# A nanobody against the ArsR family regulator of Lactococcus

How does a binder cover a greasy surface that is bordered by charge? On the ArsR family transcriptional regulator from Lactococcus, helices present leucines and isoleucines beside loops rich in glutamate. A nanobody must fit the nonpolar side chains while leaving the nearby carboxylates and backbone groups with partners or with water.

Target sequence: MIKLYFINHCYSSKRAREWLTSYNIPFTEINVAKDDLSTSDFLHILSLTENGIDDILLERSTMYKKYHHSFEESSLSEMISFLKRYRTVIRTPIIVDETKLLVGFTENRARKFLPRFHKNIYFDFMAENKAE

Starting nanobody: QVQLVESGGGVVQPGRSLRLSCAASGFIRHFFLEGWYRQAPGKQRELVASIIPLDIRTNYADSVKGRFTISRDNSKNTMYLQMNSLKPEDTAVYYCAKAKGARDDLPNSYWGQGTQVTVSS

Folding the sequences together gives this model.
């Protein structure tokens, strides 16, 4: 099941929701500003990142700018606690399922979430067998 | 930016124990994946044990299961490998490694210079 992590008043989050809806892709929504964010949520997202926590930090956010000089010395647990407290530092949208992750939204990169009926069956077979 | 330094290697007889330590210096402390690897002469480097610090999930190579234990001391930012019931086949250079992401083969992984473990009579 696809999860969309979003915030209100974020254009990219709006675009991501509209794109998923337009393709009738089932998804659940998690409001980053209001909903509980468990350590398990972060573990799953981080397990799909190339550069760990750095991939989900919003550098232009006020609290990032205020505290970023201390981030390198912080443990991962401390960084997760910081993000739970200052939710606007989390990059949104985040689109994630069991094996795929997209941080931020572009239509080209989101295509990996399209159902198999929108893809050639041969290419779906190749992707599922990890023969690439 | 980050230097990893292994210690605790040496020469021991079969059946004995060693404890390896990996100390990290530098600024970066938010690694997702940490582990121990080894390389015997003429062989490829292989994973021995890994840990995800955030949830303490561990993974072991089949050849060391039940004999080796990976652990961390978060207060000292130090990772350990307890090696019990050592065999001659465990002879290798042991490396610690840390990565920000989930893959240990990513270019942003950090490696120590290695410590020799020799198990012989």
């Amino acid at each position: 099941m696809i999860k969309l992590y979003f915030i209100n008043h974020c254009y990219s989050s709006k675009r991501a929701r509209e794109w998923l809806t337009s393709y009738n892709i089932p998804f659940t929504e998690i409001n980053v500003a209001k909903d509980d964010l468990s350590t398990s949520d972060f573990l799953h997202i981080l397990s799909l990142t190339e550069n760990g926590i750095d991939d989900i930090l919003l550098e232009r956010s006020t609290m990032y700018k205020k505290y970023h000089h201390s981030f390198e010395e912080s443990s991962l647990s401390e960084m997760i606690s910081f993000l739970k407290r200052y939710r606007t530092v989390i990059r949104t949208p985040i689109i994630v399922d069991e094996t795929k992750l997209l941080v931020g939204f572009t239509e080209n990169r989101a295509r990996k979430f399209l159902p198999r009926f929108h893809k050639n069956i041969y290419f779906d077979f190749m992707a599922e067998n990890k023969a690439e | 930016q980050v230097q990893l330094v292994e210690s605790g290697g040496g020469v021991v007889q079969p059946g004995r124990s060693l404890r390896l330590s990996c100390a990290a210096s530098g600024f970066i402390r938010h690694f997702f994946l940490e582990g121990w690897y080894r390389q015997a002469p003429g062989k490829q480097r292989e994973l021995v044990a890994s840990i995800i610090p955030l949830d303490i999930r561990t993974n072991y190579a089949d050849s060391v299961k039940g004999r080796f234990t990976i652990s961390r001391d978060n207060s000292k930012n130090t990772m350990y490998l307890q090696m019990n019931s050592l065999k001659p086949e465990d002879t290798a250079v042991y490396y610690c490694a840390k990565a920000k992401g989930a893959r240990d083969d990513l270019p942003n992984s950090y490696w120590g210079q290695g410590t020799q473990v020799t198990v012989s009579s």

All structures and binding outcomes here are predictions, with no experimental measurements behind them. Residues are numbered sequentially along each chain, not by an antibody scheme. Every mutation is in the nanobody, whose binding loops are CDR1, CDR2 and CDR3. Each variant is compared with the parent sequence, the best design so far, and its mutations are carried forward only if it improves on that parent.

## The hydrophobic patch and its acidic border

What happens if we mutate phenylalanine 32 to leucine and lysine 100 to glutamine?

Prediction: The variant is a far poorer predicted binder. In the parent, Phe32 rests against the target's Leu43, Leu46, Ser47 and Leu76. Lys100 touches target Asn51, forms a salt bridge with Asp54 and shares a backbone hydrogen bond with Gly52. The variant cannot be placed reliably on the target, and either mutation could be responsible.

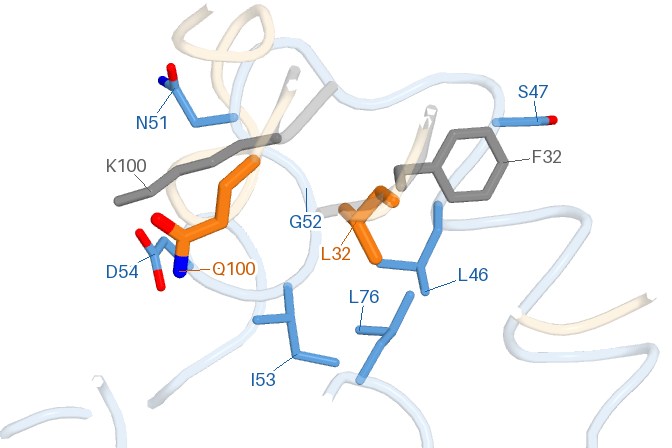
Phenylalanine 32 to leucine and lysine 100 to glutamine, laid onto the parent's pose, with old side chains gray, new ones orange and target residues, including Leu46, Asp54 and Leu76, blue. Here and below, any dashes link polar atoms that lie close in one sampled model; only those that persist from model to model count as bonds in the text.

What about isoleucine 28 to threonine together with leucine 106 to threonine?

Prediction: This pair is predicted to be neutral. Ile28 uses its backbone to hydrogen-bond with target Glu72, and Leu106 has no lasting contact. Both threonines only graze the target, which suggests that neither hydrophobic side chain contributes much.

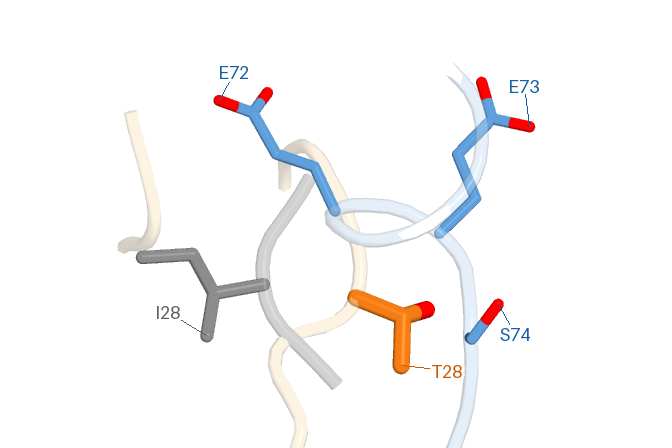
Isoleucine 28 to threonine beside target Glu72, Glu73 and Ser74.

How does isoleucine 28 to tyrosine fare when paired with lysine 100 to serine?

Prediction: Predicted affinity decreases sharply. The parent residues meet the target at separate places, Ile28 at Glu72 and Lys100 around Gly52 and Asp54. One side chain grows and the other shrinks, but with no dependable model of the complex we cannot tell which matters.

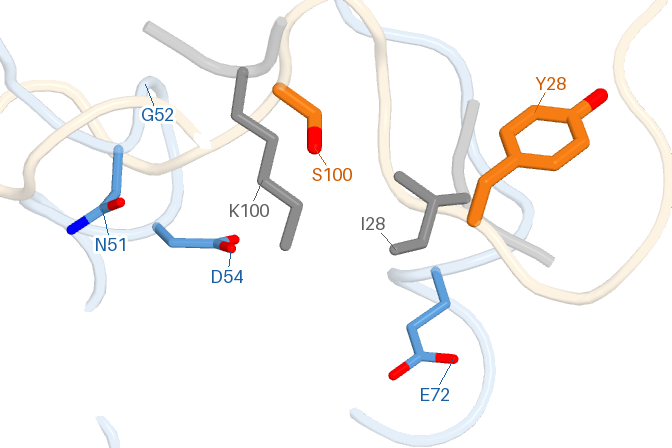
Isoleucine 28 to tyrosine and lysine 100 to serine, laid onto the parent's pose near target Gly52, Asp54 and Glu72.

Suppose we change arginine 29 to tyrosine and aspartate 55 to tryptophan?

Prediction: These mutations are expected to reduce affinity greatly. Arg29 pairs with target Glu78 and hydrogen-bonds to the backbone of Glu72 and Glu73, while Asp55 lies against target Leu43. No convincing bound arrangement emerges for the variant. Losing a positive charge beside the glutamates could hurt, as could crowding by tryptophan.

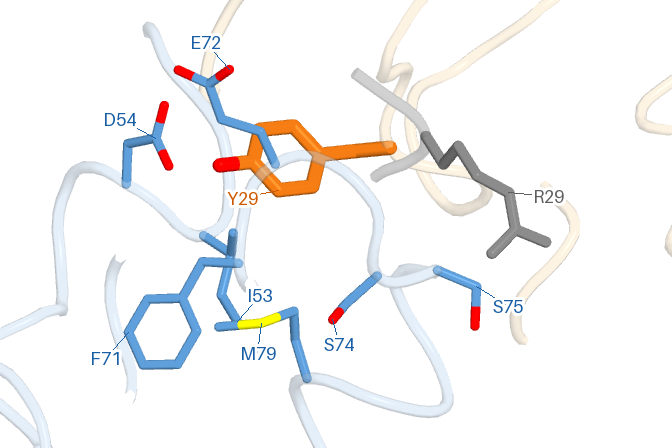
Arginine 29 to tyrosine, laid onto the parent's pose near target Asp54, Phe71, Glu72 and Ser75.

## Beside the target's Leu46 and Leu76

What follows from alanine 102 to glycine and leucine 106 to alanine?

Prediction: The variant is a better predicted binder and becomes the parent sequence. Where Ala102 leans on target Ser47, Gly102 makes backbone hydrogen bonds with Leu46 and Thr49. The binder's Arg103 adds its own to target Ser47 and Thr49, while position 106 still lacks a steady partner. Removing a methyl group may let the two backbones meet, although this pair alone cannot assign the credit.

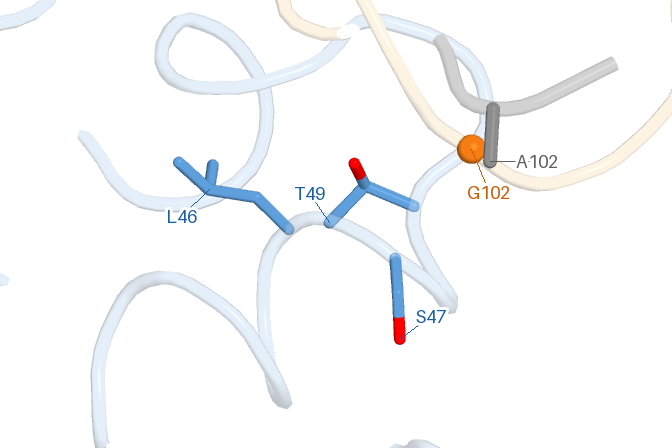
Alanine 102 to glycine beside target Leu46, Ser47 and Thr49.

What does phenylalanine 31 to valine do?

Prediction: Predicted affinity increases, and Val31 is carried forward. Either residue only brushes target Leu76, so direct contact does not explain the gain. Nearby, the binder's Phe27 reaches target Ser74, and Arg29 gives up hydrogen bonds to the target's Glu72 and Glu73 while gaining a salt bridge with Asp54. The smaller side chain may allow CDR1 to settle differently.

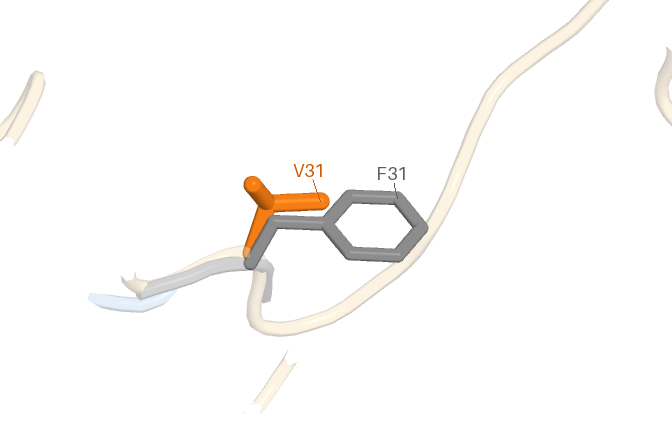
Phenylalanine 31 to valine, with no target residue near enough to be drawn.

## Around the target's Gly52 and Ile53

What should we expect from isoleucine 56 to glycine with lysine 100 to histidine?

Prediction: The combination is predicted to be strongly deleterious. Ile56 has no persistent target contact, and in this parent Lys100 keeps only its backbone hydrogen bond with target Gly52. The variant's placement is too uncertain to show what replaces that bond.

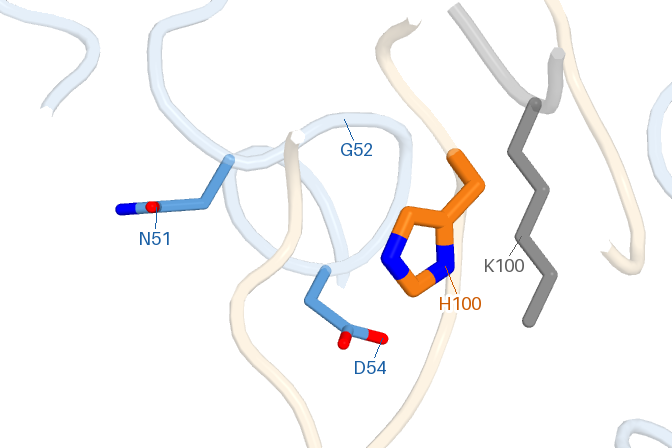
Lysine 100 to histidine near target Asn51, Gly52 and Asp54.

And lysine 100 to histidine by itself?

Prediction: This variant is also predicted to bind far worse, again without a reliable pose. Histidine therefore suffices to do the damage in this parent. Since its backbone could in principle make the same bond to target Gly52, the cause may lie in the shape of the surrounding loop.

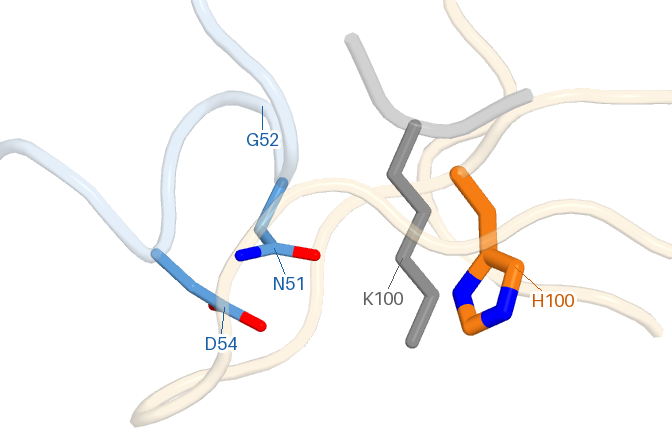
Lysine 100 to histidine, laid onto the parent's pose beside target Asn51, Gly52 and Asp54.

How does the site respond to phenylalanine 32 to tryptophan and glycine 101 to phenylalanine?

Prediction: A large decrease in predicted affinity follows. Phe32 already covers the target's leucine patch, and Gly101 skims target Leu46 and the loop from Thr49 to Gly52. Both mutations add bulk, so crowding is plausible, but there is no trustworthy pose in which to locate it.

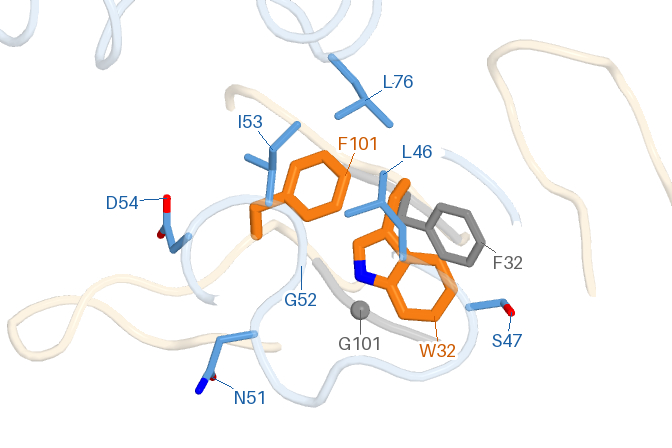
Phenylalanine 32 to tryptophan and glycine 101 to phenylalanine, laid onto the parent's pose near target Leu46, Gly52 and Leu76.

What if we mutate histidine 30 to leucine and isoleucine 52 to leucine?

Prediction: The result is a much poorer predicted binder. His30 sits against target Ile53, Leu76 and Met79 and hydrogen-bonds to Ser74 and the backbone of Phe71. Leu30 retains only the Ile53 and Met79 contacts, and the binder's position 52 loses a faint touch on target Leu43. Leucine's side chain cannot hydrogen-bond, making position 30 the likelier cause, though it is not tested alone.

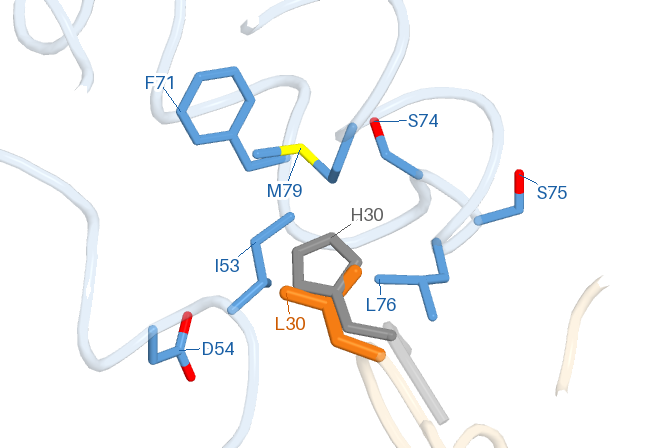
Histidine 30 to leucine among target Ile53, Phe71, Ser74, Leu76 and Met79.

What comes of combining lysine 100 to histidine with aspartate 104 to leucine?

Prediction: The pair is expected to enhance affinity greatly, and both mutations enter the parent sequence. His100 only skirts target Asn51, Gly52 and Ile53, without lysine's backbone bond, and neither Asp104 nor Leu104 holds a target contact. Elsewhere, the binder's His30 now bonds backbone to backbone with target Ser74.

These contacts hardly explain so large a gain. Yet histidine alone is predicted to be deleterious in the same parent, so Leu104 makes the difference here. Perhaps it reshapes CDR3, or perhaps removing a negative charge eases repulsion from an acidic site.

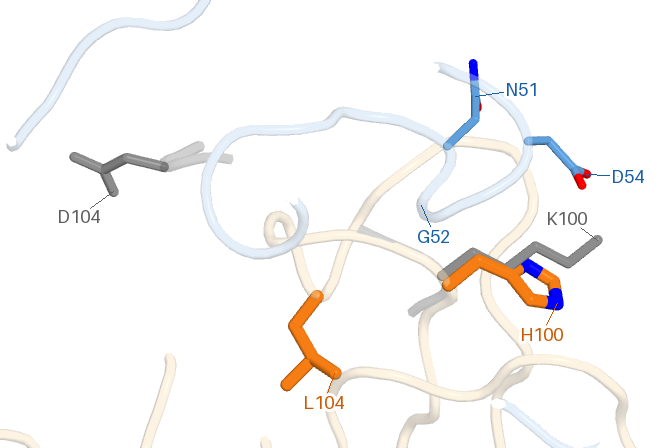
Lysine 100 to histidine and aspartate 104 to leucine, with target Asn51, Gly52 and Asp54.

## Along the target's two acidic loops

What is the effect of returning glycine 102 to alanine?

Prediction: The variant is predicted to bind worse. Ala102 touches target Ser47 and Leu48 and keeps the backbone hydrogen bond to Thr49, but loses the one to Leu46. This single mutation supports the idea that a close backbone fit is worth more here than a methyl group's packing.

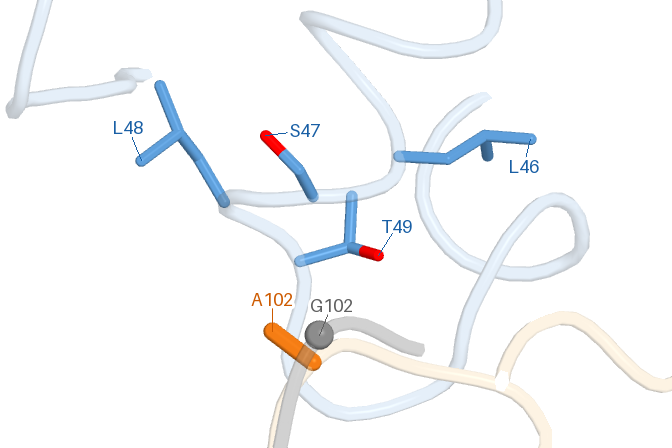
Glycine 102 to alanine beside target Leu46, Ser47, Leu48 and Thr49.

How about phenylalanine 27 to arginine with glycine 102 to tyrosine?

Prediction: Together they are predicted to be highly deleterious. Phe27 lies against target Glu73 and Ser74, whereas Arg27 scarcely reaches Glu73 despite its complementary charge. Tyr102 packs against target Thr49 and Glu50 but, like alanine, lacks the bond to Leu46. The binder's Arg103 also loses its salt bridge with target Glu50. Both mutations may contribute.

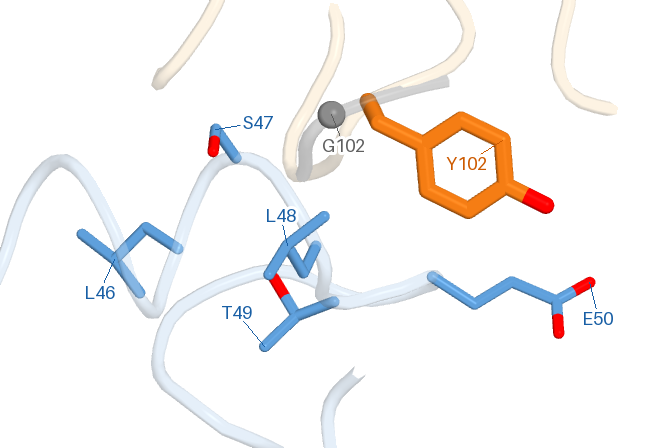
Glycine 102 to tyrosine along target Leu46 through Glu50.

Where does phenylalanine 27 to asparagine leave us?

Prediction: This mutation is expected to reduce affinity. The ring's packing against target Glu73 and Ser74 gives way to a glancing contact with Glu72, and the binder's His30 no longer packs against Ser74 either. A broad aromatic face seems to suit this loop better than a small amide does.

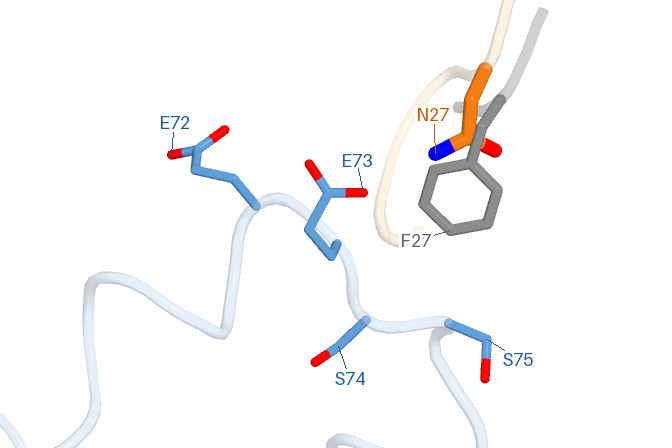
Phenylalanine 27 to asparagine beside target Glu72 through Ser75.

What happens with histidine 100 to glutamine?

Prediction: Predicted affinity is essentially unchanged, so His100 stays. Both residues make only light contact with target Asn51, Gly52 and Ile53, suggesting that this parent has no particular need for the histidine ring.

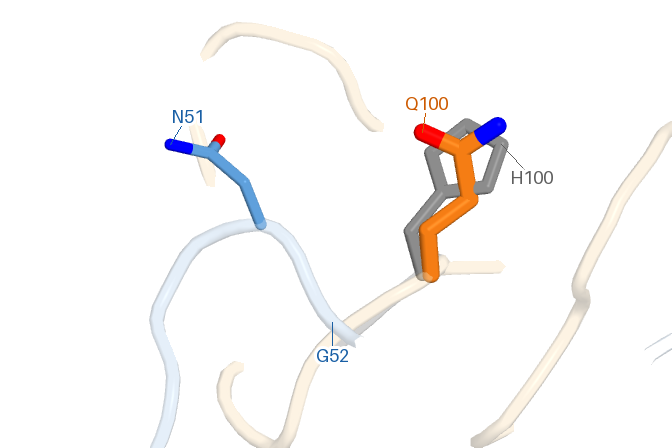
Histidine 100 to glutamine near target Asn51 and Gly52.

And if we change arginine 103 to leucine and proline 107 to alanine?

Prediction: The variant is predicted to bind about as well as the parent, which is retained. Arg103's salt bridge with target Glu50 becomes a faint leucine contact with Thr49 and Glu50, and Ala107 loses proline's slight touch on Glu50. The bridge appears dispensable, perhaps because water competes well for both charges.

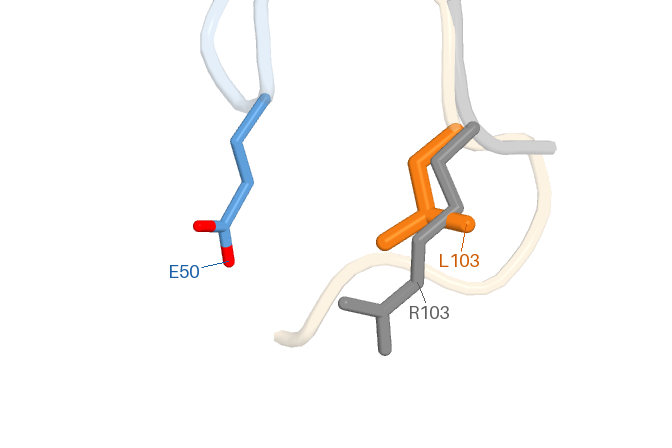
Arginine 103 to leucine beside target Glu50.

## The whole interface

The best design carries phenylalanine 31 to valine, lysine 100 to histidine, alanine 102 to glycine, aspartate 104 to leucine and leucine 106 to alanine. It is a far better predicted binder than the start, with a confidently modelled interface.

Its sequence: QVQLVESGGGVVQPGRSLRLSCAASGFIRHVFLEGWYRQAPGKQRELVASIIPLDIRTNYADSVKGRFTISRDNSKNTMYLQMNSLKPEDTAVYYCAKAHGGRLDAPNSYWGQGTQVTVSS

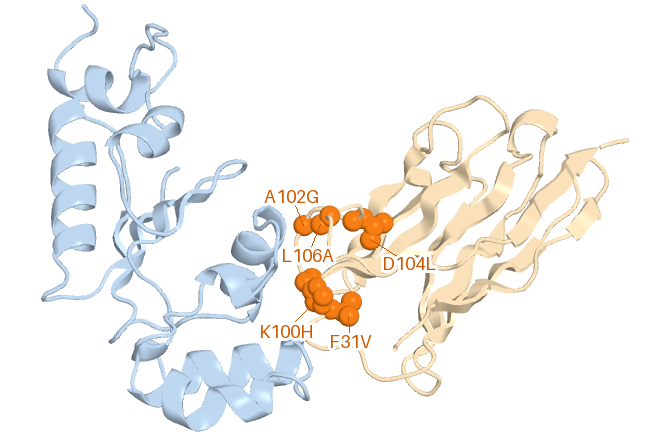
The final complex, with the target pale blue, the nanobody pale orange and side chains that differ from the start as orange spheres.

What, then, does this target want? The predictions favor a nanobody that covers the target's leucine patch with Phe32 and Leu54, although the latter is never varied. Beside the patch, they favor an aromatic ring at binder position 27, a histidine that can both pack and hydrogen-bond at 30, and arginine at 29 facing the carboxylates. The evidence for 29, 30 and 32 comes only from paired mutations.

In CDR3, the predictions favor glycine at 102, whose backbone meets target Leu46 and Thr49. Binder residues with little or no contact matter too: valine is preferred to phenylalanine at 31, and leucine to aspartate at 104 alongside His100. With Leu104 present, histidine and glutamine serve equally at 100. The changes to avoid are adding a side chain at 102, replacing the ring at 27 with a polar group, enlarging 32 and 101 together, and replacing Lys100 while Asp104 remains.